Working Through a Three-Helix Minibinder Against an MPN Domain-Containing Protein

One cysteine sits in the middle of this site, with an acidic glutamate just before it in the chain and a greasy leucine just after. Around that trio lie more leucines, several arginines and a few acids, so a binder meets oily and charged surface side by side. The target is an MPN domain-containing protein from Sphingomonas, and the binder is an 81-residue minibinder with three helices. Every structure and every effect on binding described here is computed from models, and none has been tested in the laboratory.

Target sequence: MFGAVGPALAAGPDRLADVLADRDAARMLKAHHRAMLWTLREAAVRGPILATRHALIHYLHHAHAFAPVETLHAFFLNTRRELIAEEAIAQGTPSALSVEPRQVLERALLLGATGLVLVHNHPSGDPTPSAADRLFTRRLATAAECLDIRLHDHLVIARDGHAAIAVHAIVPE
Starting binder sequence: NEEKKEWLREFIESVKEDIKKLKAKGEPENKELIELYELMIKLAEERIKAIDEGSDEPKEKKELLKKYMIAAQKLKKRKAQ

Predicted complex (target, then binder):
Amino acid sequence: MFGAVGPALAAGPDRLADVLADRDAARMLKAHHRAMLWTLREAAVRGPILATRHALIHYLHHAHAFAPVETLHAFFLNTRRELIAEEAIAQGTPSALSVEPRQVLERALLLGATGLVLVHNHPSGDPTPSAADRLFTRRLATAAECLDIRLHDHLVIARDGHAAIAVHAIVPE
Amino acid sequence: NEEKKEWLREFIESVKEDIKKLKAKGEPENKELIELYELMIKLAEERIKAIDEGSDEPKEKKELLKKYMIAAQKLKKRKAQ
């Protein structure tokens, strides 16, 4: 059973309808949630993706903090750090072990991206990066450098907050 | 720098293994992807060489990057069809 609106809204529509015992109410809440996410996303990606970091974090928290499955997402950016595409790259526990850095970079090249921001959630609620998260991030940033692609940040999103893996020490300015 | 080089070497071996798998399948539509991966390996090898020499920009990087971008464009064109 969900203890708050966030987890309930992140659940699939059948689970929400069961909790509410009202399929029409569930539909209306999911539609409201999608509309809210749309407006938050618009604010987060209007300009260069990290120029309004708090808007991005706000969007990501509502979109991913209550998701029950760990998912790795990539924001593919142009040279002005404007969004080209946002894609789910890997899913399942642990998502960092189910994708290789070359797969992310192959996608970046196909999209013509020169910059990346990575995001994943921790279903545990704890945003602390794991050793595996840090290792994957270092590997990706190192390989990206060879292709003149910059990994700008790797954000971990969870119910209890967020964290950033400090990629600037890995990737030259 | 030794840690970065070791991770680049691991990356290279991972890509080589994927090329091997793609070639074993023998599917002609994978040709452009294999070419892209071979250029990825060369770029990573040049980065290792640059680290060993204490250089930020190896001489061959620009040429390899041009070839890489051409190969990526071919792959993008094929996927759009």

In the starting model, the binder's K4 and R47 form salt bridges with the target's E145, and K61 forms one with D148. Each round tries one or more substitutions on the incumbent, the best design so far.

Problem: Binder L65, on helix 3, lies against the target's L147. What happens with L65E?

Solution: Computed binding goes down, and the incumbent stays. The model finds no reliable placement for E65, so no new contacts can be read. A likely reason is that a charged side chain is a poor partner for a leucine.

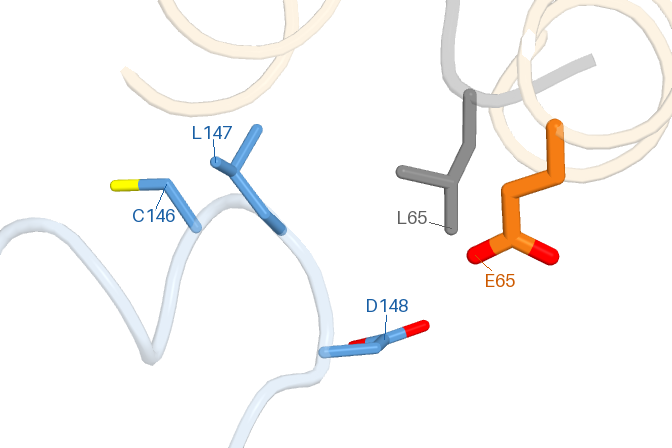
Binder L65E, with the old side chain gray, the new one orange and target residues C146, L147 and D148 blue. These views use one predicted model apiece and draw its polar contacts as dashes; only those that persist from model to model count as bonds in the text.

Problem: L8 on helix 1 lightly touches target T142 and C146, and A44 on helix 2 grazes C146. What do L8N and A44S do together?

Solution: The pair is predicted to diminish binding, so neither substitution is kept. The modeled interface is no longer trustworthy. Both changes add polarity, but the original contacts were slight and don't fully explain the drop, nor can the two effects be separated.

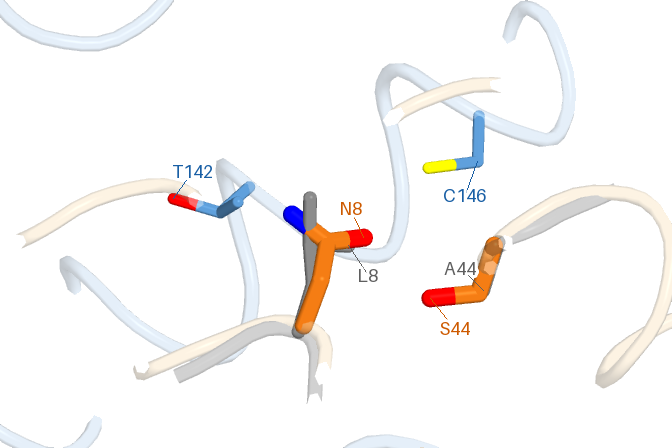
Binder L8N and A44S, laid onto the earlier design's pose, near target T142 and C146.

Problem: On helix 2, M40 makes light contact with target R102 and L147, while L43 does the same with C146 and L147. How does the design respond to M40R plus L43T?

Solution: Computed binding goes down by a wide margin, and the incumbent is unchanged. No dependable contacts emerge for R40 or T43. Losing two nonpolar side chains beside L147 probably hurts, though the round cannot say which loss matters more.

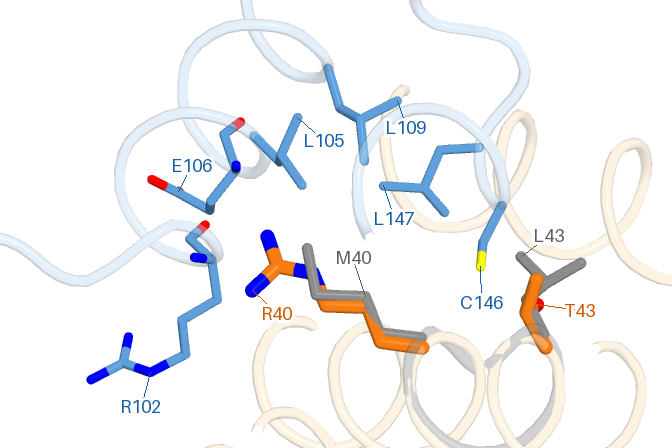
Binder M40R and L43T, laid onto the earlier design's pose, with target R102, L105, E106, L109, C146 and L147.

Problem: F11, on helix 1, rests its ring on the target's A143. Can a polar side chain take over, as in F11Q?

Solution: This substitution is predicted to diminish binding and is dropped. The model gives Q11 no position worth trusting. Glutamine is polar and lacks the aromatic ring, which probably makes it a weaker match for alanine.

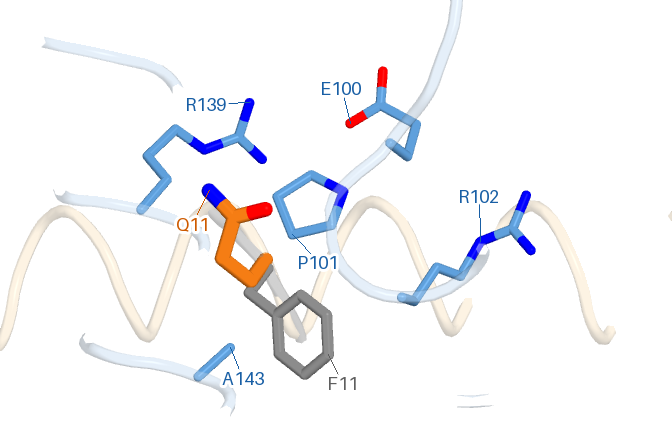
Binder F11Q, laid onto the earlier design's pose, with target E100, P101, R102, R139 and A143.

Problem: L43 comes up again, this time alone. It still sits lightly by target C146 and L147. What does L43R do?

Solution: Computed binding goes down, and leucine remains. The new arginine has no reliably modeled contacts. Its charge is probably unwelcome beside such a nonpolar neighbor as L147.

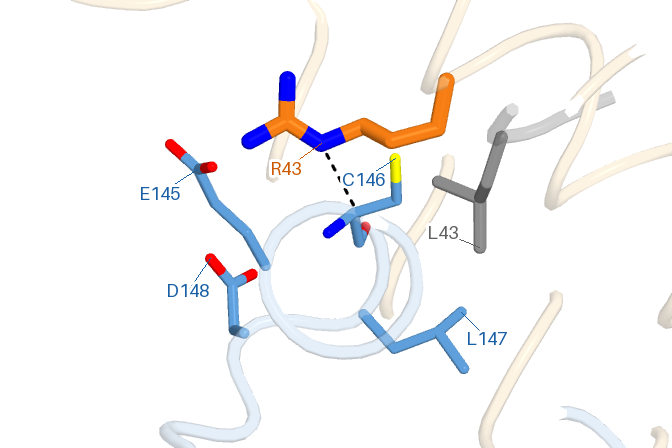
Binder L43R near target E145, C146, L147 and D148.

Problem: K79, near the end of helix 3, has no steady contact with the target. Would K79I give it one?

Solution: Computed binding hardly moves, so the incumbent keeps its lysine. I79 only grazes the target's L110. Elsewhere in the model, E10 forms a salt bridge with R139, F11 reaches L105 and Y37 hydrogen-bonds to E106. Why these extra contacts bring no predicted gain is unclear.

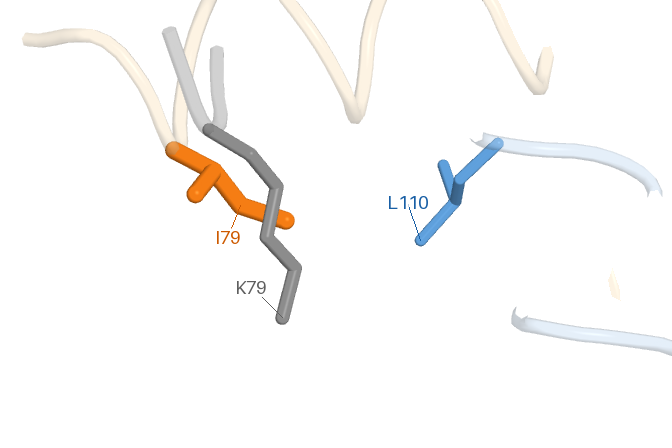
Binder K79I near target L110.

Problem: L43 is tested with an aromatic residue, L43Y. The leucine's neighbors are still target C146 and L147. Does a ring fit there?

Solution: This round is predicted to diminish binding strongly, and the substitution is discarded. Y43 has no trustworthy contacts. The side chain may simply be too bulky for the space, an inference the lost pose cannot confirm.

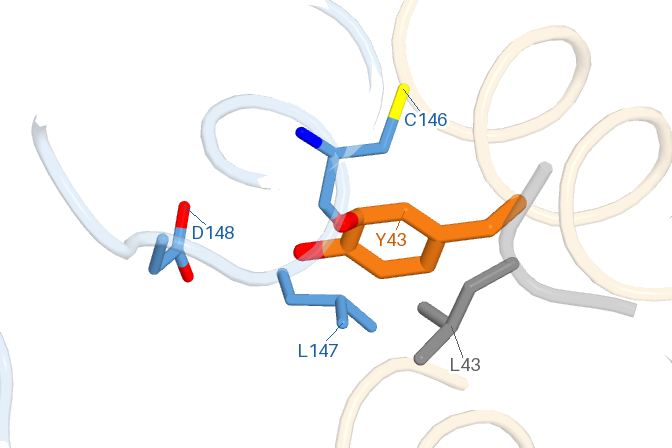
Binder L43Y near target C146, L147 and D148.

Problem: W7, on helix 1, lays its large ring system against the target's R138. What follows from W7L?

Solution: The substitution is predicted to boost binding by a large margin, and W7L joins the incumbent. L7 keeps the contact with R138 and adds T142. Also new are a salt bridge from E3 to R138, packing of F11 on L105 and a hydrogen bond from Y37 to E106. A smaller side chain may let the surfaces fit together better.

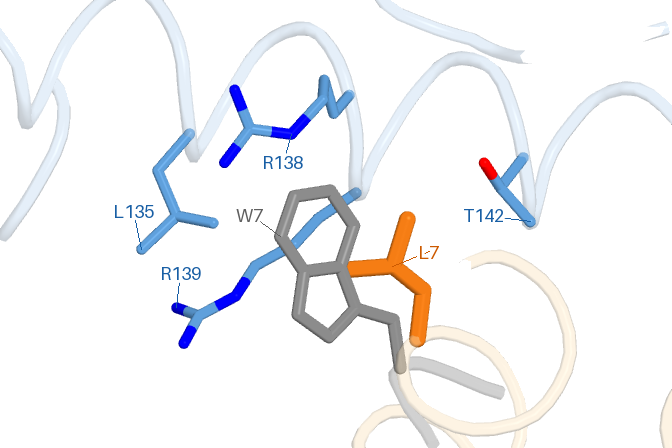
Binder W7L near target L135, R138, R139 and T142.

Problem: V15 on helix 1 packs against target R102, and in the new incumbent K79 on helix 3 lies along L110. What do V15E and K79L do together?

Solution: Computed binding goes down steeply, and both are rejected. Neither new residue has a dependable contact. An acid near R102 looks sensible on charge alone, so the contacts don't explain this result, and the round doesn't show which change is responsible.

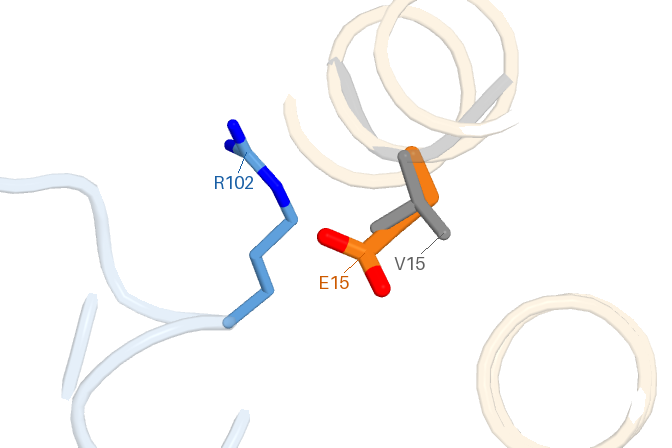
Binder V15E, laid onto the earlier design's pose, near target R102.

Problem: Three residues change at once: L36V, L43F and K76P. L36 lightly touches target E106 and L109, L43 packs against L147, and K76 on helix 3 grazes L110. How does the incumbent fare?

Solution: The trio is predicted to diminish binding greatly, and none of it is kept. The model no longer settles on a credible interface. Proline commonly disrupts helices, so K76P is a plausible contributor, but the three effects remain tangled.

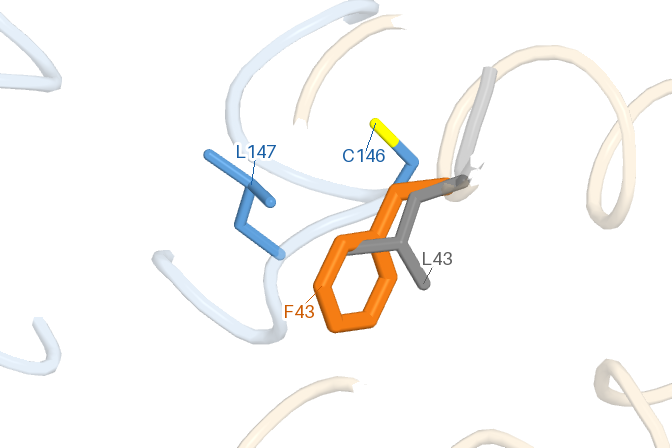
Binder L43F near target C146 and L147.

Problem: L7 touches target R138 and T142, R47 pairs with E145 and packs on C146, and K76 grazes L110. What happens with L7A, R47K and K76R?

Solution: Computed binding goes down, and the incumbent stands. A7 now meets R139 and T142, having lost R138. K47 keeps C146 but not the salt bridge. R76 actually gains, packing on L110 and G112 while its side chain hydrogen-bonds to the backbone of L109. Those gains evidently don't offset the rest; the smaller A7 and the missing salt bridge are both possible causes.

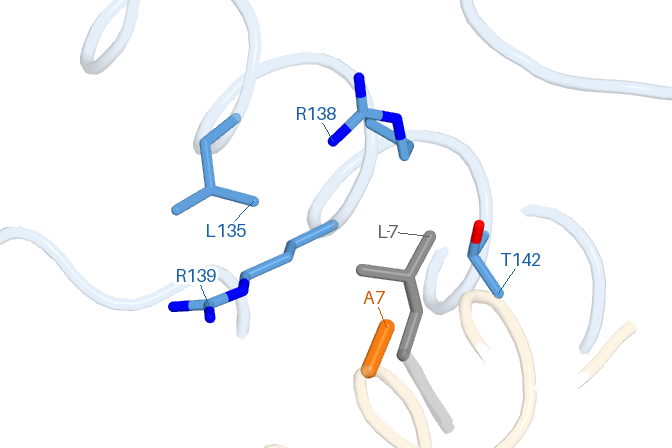
Binder L7A near target L135, R138, R139 and T142.

Problem: L7A returns, now with L65V. L7 covers target R138 and T142, and L65 covers L147 and D148. Can the interface tolerate two smaller side chains?

Solution: The pair is predicted to diminish binding severely and is not carried forward. A7 retains only T142, and V65 has just a light touch on D148. M40 picks up L147, which is not enough to compensate. Less nonpolar contact is the likely reason, with the blame shared between the two.

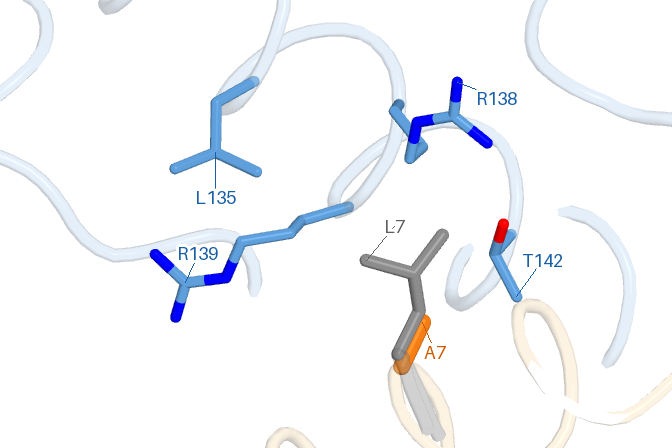
Binder L7A near target L135, R138, R139 and T142.

Problem: On helix 3, Y68 packs against target L109 and L147, and K79 against L110. What do Y68R and K79L bring?

Solution: Computed binding goes up, and both become part of the incumbent. R68 still packs on L109, and its side chain hydrogen-bonds to the backbone of L147. L79 stays on L110. L36 now reaches L109, Y37 packs on E106 and M40 on L147, while D18 loses its packing on R102. Arginine's long side chain can offer both nonpolar and polar contact, which may help, but K79L could share the credit.

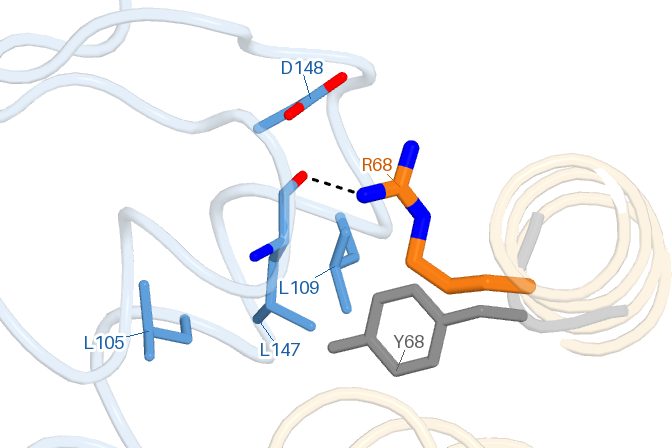
Binder Y68R near target L105, L109, L147 and D148.

Problem: D18 on helix 1 has a salt bridge with target R102. On helix 2, M40 packs on L105, E106 and L147, and L43 on L147. How do D18E, M40F and L43M perform together?

Solution: The trio is predicted to boost binding, and all three enter the incumbent. E18 keeps the salt bridge and also packs on R102. F40 spreads over R102, L105, L109 and L147, and M43 stays on L147. Two contacts disappear: L36 with L109, and L65 with L147. The broad aromatic face of F40 may account for some of the gain, but no single change can claim it.

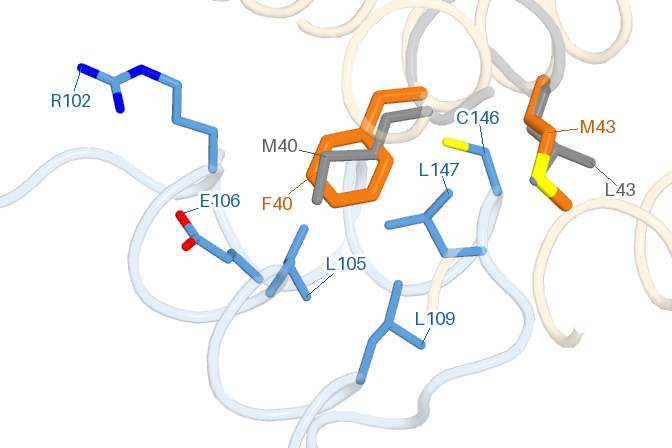
Binder M40F and L43M near target R102, L105, E106, L109, C146 and L147.

Problem: F40 covers target R102, L105, L109 and L147, M43 packs on L147, and R68 holds L109 and the backbone of L147. What do F40E, M43L and R68Y do?

Solution: Computed binding goes down dramatically, and the incumbent is untouched. No reliable contacts remain at the three positions. Replacing a nonpolar ring with an acid beside several leucines is a likely problem, though the other two changes may contribute.

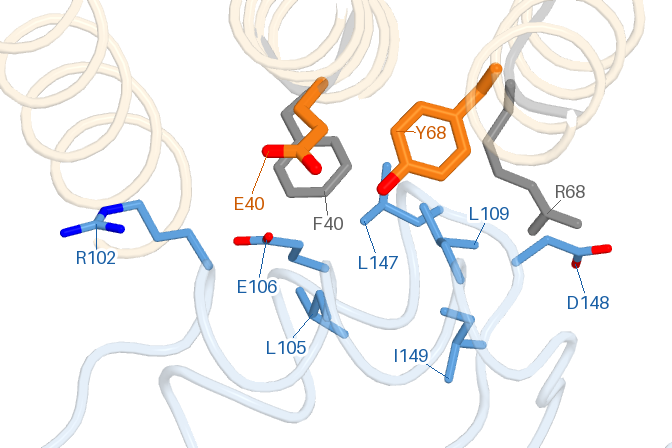
Binder F40E and R68Y, laid onto the earlier design's pose, with target R102, L105, E106, L109, L147, D148 and I149.

The best design overall is therefore the incumbent from the round before, carrying W7L, D18E, M40F, L43M, Y68R and K79L. It is predicted to bind far better than the start.

Final binder sequence: NEEKKELLREFIESVKEEIKKLKAKGEPENKELIELYELFIKMAEERIKAIDEGSDEPKEKKELLKKRMIAAQKLKKRLAQ

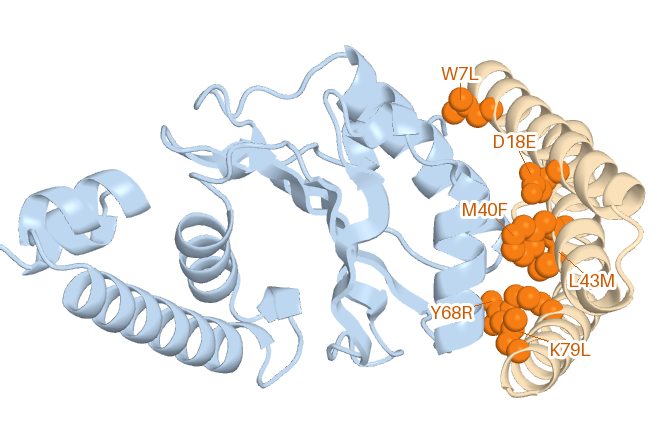
The whole final complex, with the target pale blue, the binder pale orange and the side chains that differ from the start as orange spheres.

What does this target want from a binder? On helix 1, the predictions favor a leucine at position 7, facing R138 and T142: tryptophan does worse, and both rounds with alanine lose ground alongside other changes. Keep F11 aromatic against A143 and its neighbors. Keep V15 beside R102; V15E fails in company with K79L, which later appears in an improved design, so the acid is the likelier fault. An acid at position 18 suits R102.

On helix 2, position 40 favors a nonpolar side chain, with phenylalanine part of a successful set and charged versions only in failing ones. Position 43 favors leucine or methionine by L147; arginine and tyrosine each fail there alone. R47 is worth keeping for E145 and C146, though its replacement was tested only in a group.

On helix 3, keep L65 nonpolar, since glutamate fails there alone. Arginine at 68 and leucine at 79 look favorable as a pair, with their separate shares unknown. Above all, avoid placing charge against the L105, L109 and L147 patch unless, like R68, the side chain also has a modeled polar partner.